Designing an antibody Fv against a PqqD family protein

The site on this PqqD family protein from Faecalibacterium prausnitzii posed a problem of mixed chemistry. Its helices placed acidic side chains beside hydrophobic ones, while its strands mingled aromatic and aliphatic groups with charges of both signs. A binder had to cover the nonpolar surface without leaving buried charges unpaired.

Target sequence: MYRLSQDVIVKQRGGIYFGLNMKTGTTYEMNESQFDIVSFFKNDYHSKDELLTYLTSIYDVTSKEIEAEVDFTLNESVSVGLLIEKIAN

Starting design: VH: QVQLVQSGAEVKKPGASVKVSCKASGYIIFGEAINWVRQAPGQGLEWMGNILIFKPRTNYNEKFKNRVTMTRDTSTSTVYMELSSLRSEDTAVYYCARPDNGFLVYWGQGTLVTVSS VL: DIVMTQSPDSLAVSLGERATINCKSSQSLYESYYNKNALTWYQQKPGQPPKLLIYWASTRQSGVPDRFSGSGSGTDFTLTISSLQAEDVAVYYCQNVYDRPKTFGGGTKVEIK

All structures and changes in binding were computed, not measured. Numbering runs sequentially along each chain and follows no antibody scheme. Binder residues are marked heavy or light, and unmarked residues belong to the target. Each variant was compared with its parent, the best design at that point.

1. Heavy phenylalanine 30 to histidine was paired with heavy arginine 57 to tyrosine. The phenylalanine had rested against Ser33, Tyr59, Ile66 and Glu69, and the arginine had formed a salt bridge with Glu32. There was reason to expect much weaker binding, so the parent stayed. No reliable pose emerged. A polar ring in a largely hydrophobic patch and the loss of a charge pair were both plausible causes.

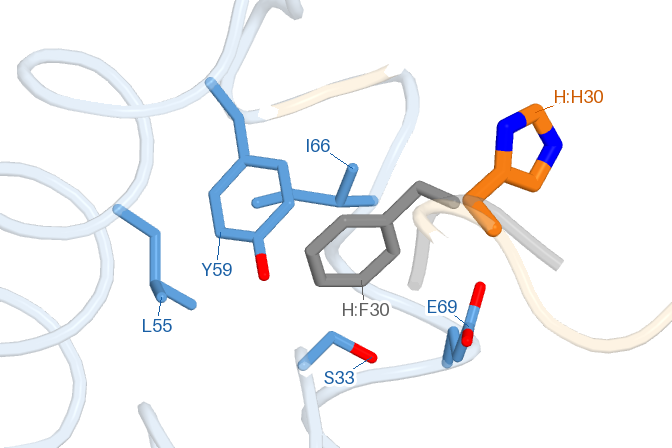
Heavy phenylalanine 30 (gray) to histidine (orange), laid onto the parent's pose, with target Ser33, Leu55, Tyr59, Ile66 and Glu69 in blue. Here and below, any dashes link polar atoms that lie close in one sampled model; a bond that most other predictions lack is treated as absent in the text.

2. Heavy phenylalanine 54 to tyrosine came with light tyrosine 34 to leucine. The phenylalanine had touched Val61 and hydrogen-bonded to Asp60, backbone to backbone. Light Tyr34 had contacted Phe18, Thr27, Glu29 and the Tyr28 backbone. Predicted binding increased, and both replacements were carried forward. Heavy Tyr54 preserved the old contacts, while the leucine kept only Phe18 and Thr27. A smaller side chain may have fitted better there, although neither replacement was tested alone.

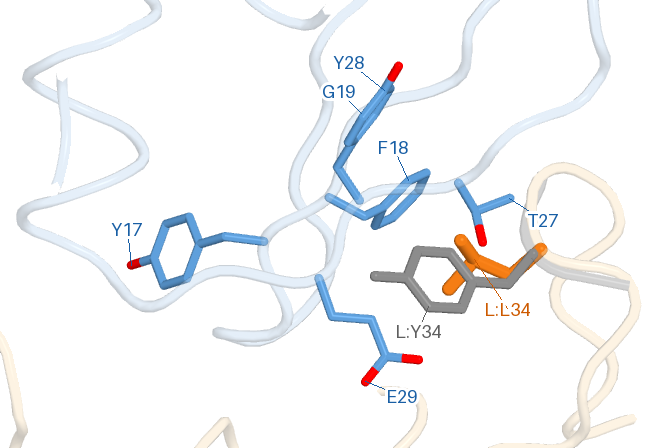
Light tyrosine 34 to leucine, with target Phe18, Thr27, Tyr28 and Glu29.

3. Heavy tyrosine 54 to histidine, beside Asp60 and Val61, accompanied light tyrosine 33 to arginine, where the ring had covered Ile9, Lys11, Phe18 and Leu20. In the model, this variant appeared to underperform the parent. The histidine maintained its position's contacts, but the arginine packed only against Phe18 and lay near Lys11. Lost packing and repulsion between positive charges probably explained the decline.

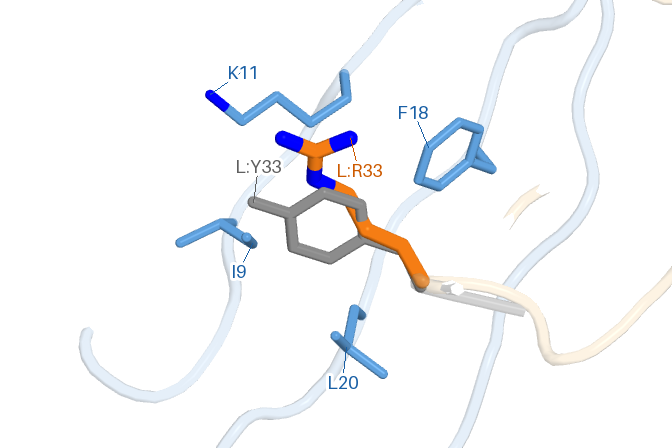
Light tyrosine 33 to arginine, with target Ile9, Lys11, Phe18 and Leu20.

4. Heavy isoleucine 29 to alanine was combined with heavy asparagine 101 to lysine. The isoleucine had grazed Asn31 and Glu69, and the asparagine had hydrogen-bonded to Glu29. The interaction was predicted to be essentially unaffected, and the parent was retained. Both new residues made only marginal contact. Gains elsewhere, including a hydrogen bond from heavy Tyr27 to Glu69, may have offset the lost bond.

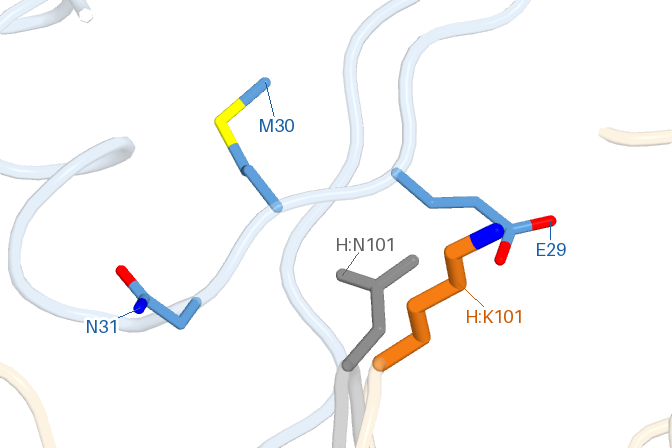
Heavy asparagine 101 to lysine, with target Glu29, Met30 and Asn31.

5. This variant joined heavy isoleucine 29 to methionine, heavy glycine 31 to asparagine and light tyrosine 33 to arginine. The isoleucine had brushed Asn31 and Glu69, the glycine had skimmed Asn31 through Ser33, and the tyrosine had covered the patch around Phe18. The result was predicted to be a far poorer binder. The methionine reached Glu69 and the asparagine Ser33, but heavy Glu32 lost its hydrogen bond to Asn31. That loss may have compounded the cost of again placing arginine near Lys11.

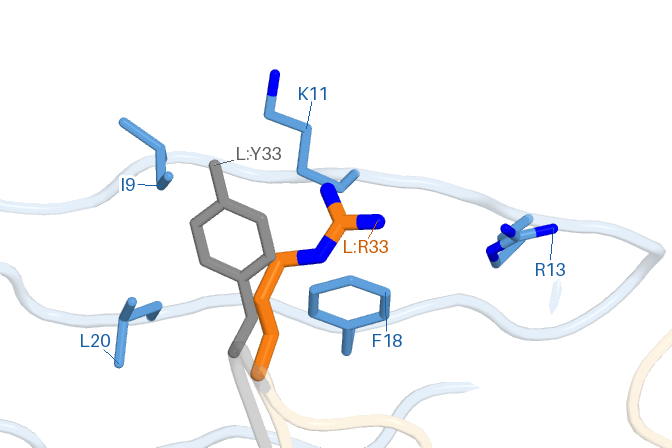
Light tyrosine 33 to arginine, with target Ile9, Lys11, Arg13, Phe18 and Leu20.

6. Heavy phenylalanine 30 to leucine, in the patch around Tyr59 and Ile66, was tried with heavy tyrosine 54 to histidine, against Asp60 and Val61. Modelled binding held about steady, and neither was adopted. The leucine still met Tyr59, Ile66 and Glu69 and added backbone hydrogen bonds, while the histidine kept the tyrosine's contacts. Heavy position 30 apparently needed hydrophobic bulk more than aromaticity.

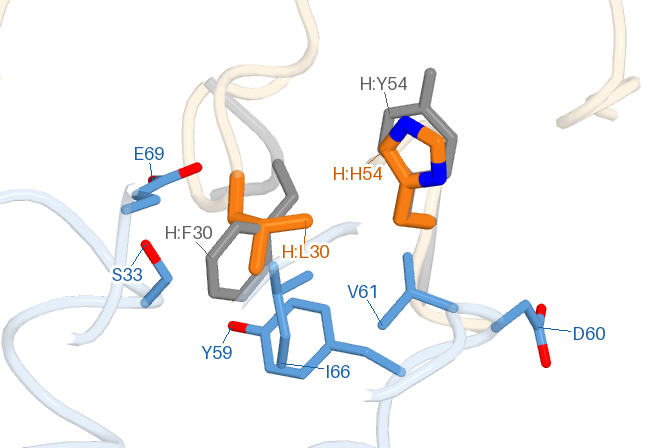
Heavy phenylalanine 30 to leucine and heavy tyrosine 54 to histidine, with target Tyr59, Asp60, Val61, Ile66 and Glu69.

7. Heavy glycine 31 to proline and light aspartate 99 to leucine altered two faint contacts, the first with Asn31 through Ser33 and the second with Gly14. The prediction gave reason to expect weaker binding. Neither new residue engaged the target consistently, and hydrogen bonds from light Tyr98 to Arg13 and light Lys102 to Gly14 disappeared. Proline may also have restricted a backbone that needed glycine's freedom.

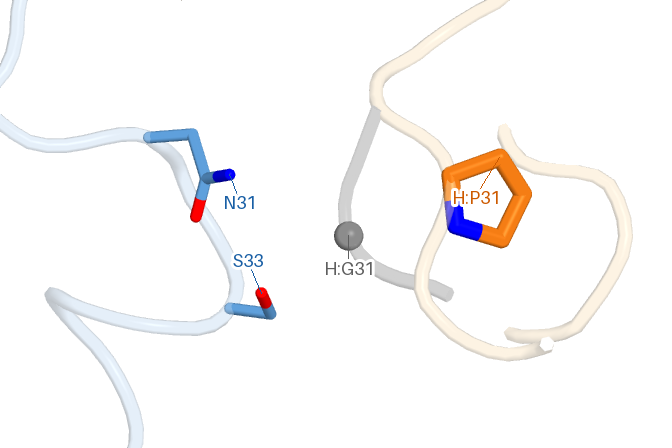
Heavy glycine 31 to proline, with target Asn31 and Ser33.

8. Heavy arginine 57 to tyrosine and heavy asparagine 101 to arginine changed the partners of Glu32 and Glu29, respectively. Computed binding decreased. The tyrosine lay against Glu32 without the former salt bridge, and the new arginine only grazed Glu29 and Gln34. Two polar interactions seemed to have gone uncompensated, despite a new positive charge near an acid.

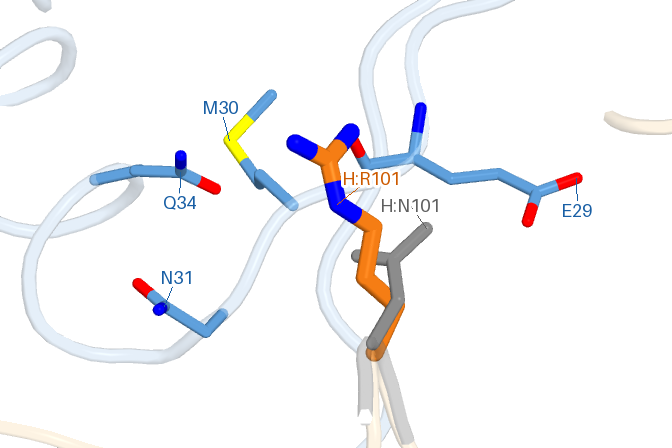
Heavy asparagine 101 to arginine, with target Glu29, Met30, Asn31 and Gln34.

9. Heavy isoleucine 29 to proline came with light lysine 102 to leucine. The isoleucine had sat loosely by Asn31 and Glu69, and the lysine had hydrogen-bonded to the Gly14 backbone. In the model, the variant appeared to match the parent, which was kept. Both new residues remained peripheral. New backbone hydrogen bonds, from light Tyr98 to Gly14 and heavy Phe30 to Glu69, perhaps made up for the lysine's.

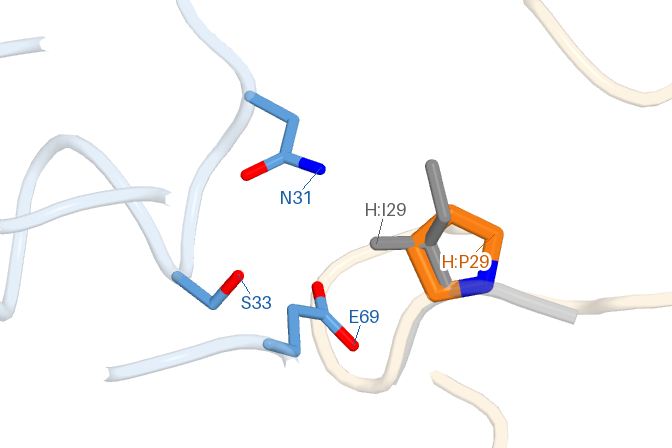
Heavy isoleucine 29 to proline, with target Asn31, Ser33 and Glu69.

10. Light glutamate 31 to aspartate accompanied light leucine 34 to phenylalanine. The glutamate had paired with Arg13 and touched Phe18, and the leucine had met Phe18 and Thr27. Interaction with the target was predicted to be disfavoured. The aspartate held the salt bridge but left Phe18. The phenylalanine added Ile16 and Glu29, yet light Lys36 lost its salt bridge to Glu29, light Trp56 left Ile16 and light Tyr33 left Ile9. The ring may have crowded its neighbours.

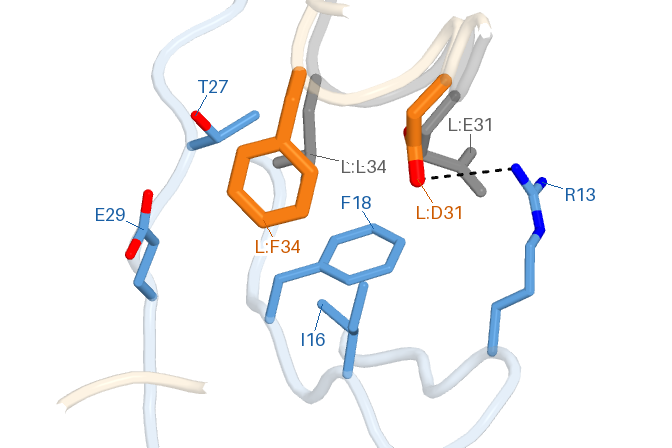
Light leucine 34 to phenylalanine and light glutamate 31 to aspartate, with target Arg13, Ile16, Phe18, Thr27 and Glu29.

11. Heavy tyrosine 54 to leucine was paired with heavy lysine 55 to threonine. The tyrosine had engaged Asp60 and Val61, while the lysine had lain along Tyr59 and formed salt bridges with Glu32 and Asp36. This was likely a far poorer binder, by prediction. The pose shifted, both new residues merely brushed Tyr59, and heavy Arg57 switched from Glu32 to Asp36. The lysine had probably anchored the loop, though the leucine could have shared the blame.

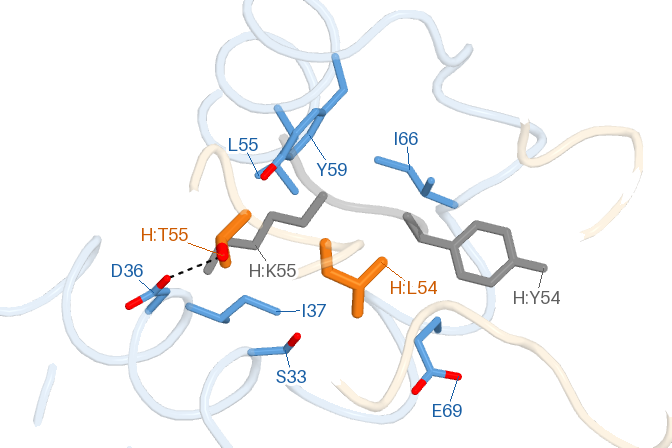
Heavy lysine 55 to threonine and heavy tyrosine 54 to leucine, with the parent laid onto the new pose near target Ser33, Asp36 and Tyr59.

12. Heavy glycine 31 to serine, heavy asparagine 101 to glycine and light leucine 34 to phenylalanine were tried together. The old residues had, respectively, skimmed Asn31 through Ser33, bonded to Glu29, and touched Phe18 and Thr27. Modelled binding dropped. The serine made little contact and the phenylalanine again reached Glu29, while the asparagine's hydrogen bond and that from light Tyr98 to Arg13 vanished. Any of the three replacements could have contributed.

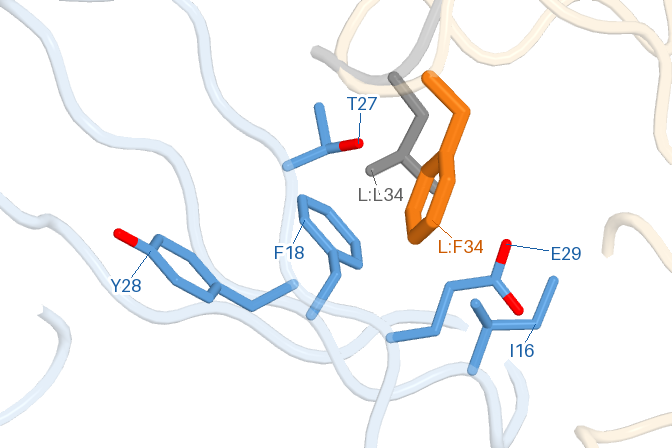
Light leucine 34 to phenylalanine, with target Ile16, Phe18, Thr27 and Glu29.

13. Heavy isoleucine 29 to serine, heavy tyrosine 54 to arginine and light glutamate 31 to aspartate changed residues lying by Glu69, Val61 and Arg13, respectively. Binding was expected to be neither stronger nor weaker, so the parent remained. The serine hydrogen-bonded to Asn31 and Glu69, the arginine kept the Asp60 backbone bond and paired with Glu65, and the aspartate held Arg13. The added polar contacts may only have repaid the cost of shedding water.

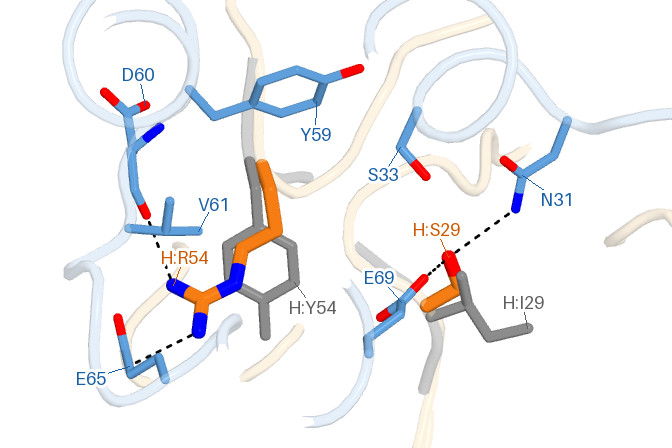
Heavy tyrosine 54 to arginine and heavy isoleucine 29 to serine, with target Asn31, Asp60, Val61, Glu65 and Glu69.

14. Heavy glycine 102 to tyrosine came with light valine 97 to tryptophan. The glycine had made no lasting contact, and the valine had scarcely reached Ile16. Predicted binding increased, and this variant became the parent. The tyrosine settled against Ile16, Tyr17 and Glu29 and hydrogen-bonded to the backbones of Tyr17 and Met30, while the tryptophan stayed marginal. Filling unused space was a plausible explanation, although the gain belonged to the pair.

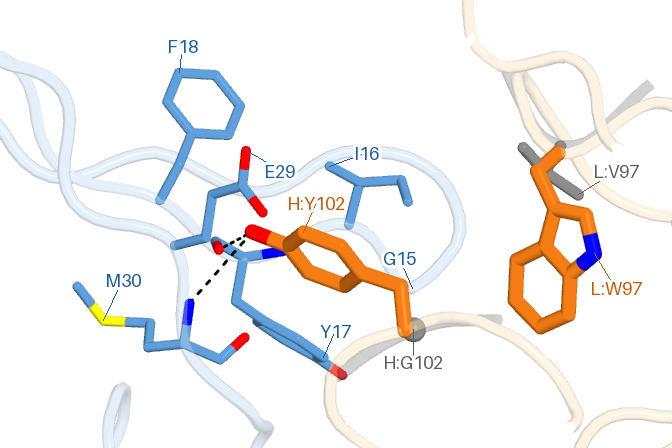
Heavy glycine 102 to tyrosine and light valine 97 to tryptophan, with target Ile16, Tyr17, Glu29 and Met30.

15. Heavy tyrosine 27 to arginine, heavy isoleucine 29 to serine and light tryptophan 97 to phenylalanine were combined. The tyrosine had lacked a stable contact, the isoleucine had leaned on Glu69, and the tryptophan had grazed Ile16. In the model, the variant appeared to outbind the parent, and all three were kept. The serine hydrogen-bonded to Glu69, the phenylalanine fitted against Ile16, and heavy Asn101 traded Glu29 for Met30 and the Asn31 backbone. The arginine found no steady partner. Closer packing or long-range attraction to the acidic helices may have helped.

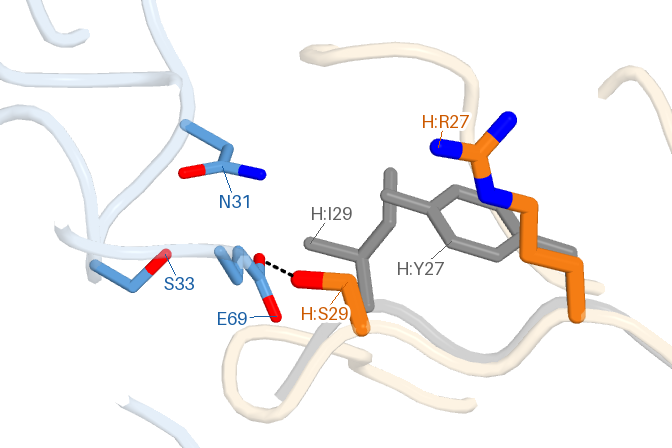
Heavy isoleucine 29 to serine and heavy tyrosine 27 to arginine, with target Asn31, Ser33 and Glu69.

Variant 15 was the best overall, with a confidently modelled interface and far better predicted binding than the start. It carried heavy Arg27, Ser29, Tyr54 and Tyr102, and light Leu34 and Phe97.

Final design: VH: QVQLVQSGAEVKKPGASVKVSCKASGRISFGEAINWVRQAPGQGLEWMGNILIYKPRTNYNEKFKNRVTMTRDTSTSTVYMELSSLRSEDTAVYYCARPDNYFLVYWGQGTLVTVSS VL: DIVMTQSPDSLAVSLGERATINCKSSQSLYESYLNKNALTWYQQKPGQPPKLLIYWASTRQSGVPDRFSGSGSGTDFTLTISSLQAEDVAVYYCQNFYDRPKTFGGGTKVEIK

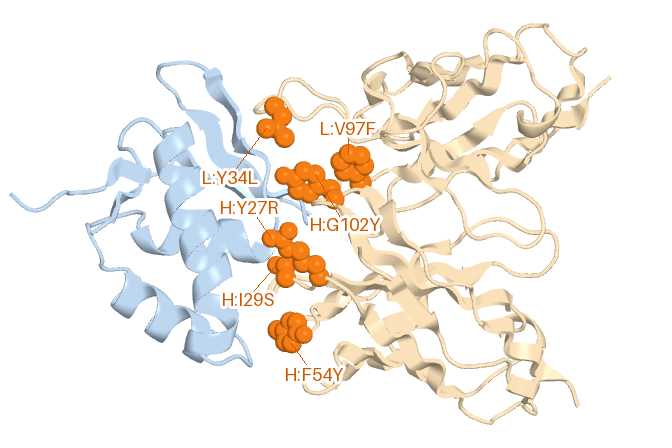
The final complex, with the target pale blue, the binder pale orange and side chains that differ from the start as orange spheres.

On the target's helical side, the predictions favoured a hydrophobic residue at heavy 30 against Tyr59 and Ile66, and positive charges at heavy 55 and 57 facing Glu32 and Asp36. Heavy 54 accepted several side chains that preserved its backbone bond to Asp60, and heavy 29 was also permissive.

Along the strands, they favoured tyrosine at light 33 over the Phe18 patch, an acid at light 31 for Arg13, and leucine over an aromatic ring at light 34. Tyrosine at heavy 102 and phenylalanine at light 97 covered Ile16, with the tyrosine also bonding to the target's backbone.

Because replacements always came in groups, the warnings remained inferences. The predictions argued against a positive charge beside Lys11, a polar ring at heavy 30, anything tried in place of glycine at heavy 31, and giving up the salt bridges to Glu32 and Asp36.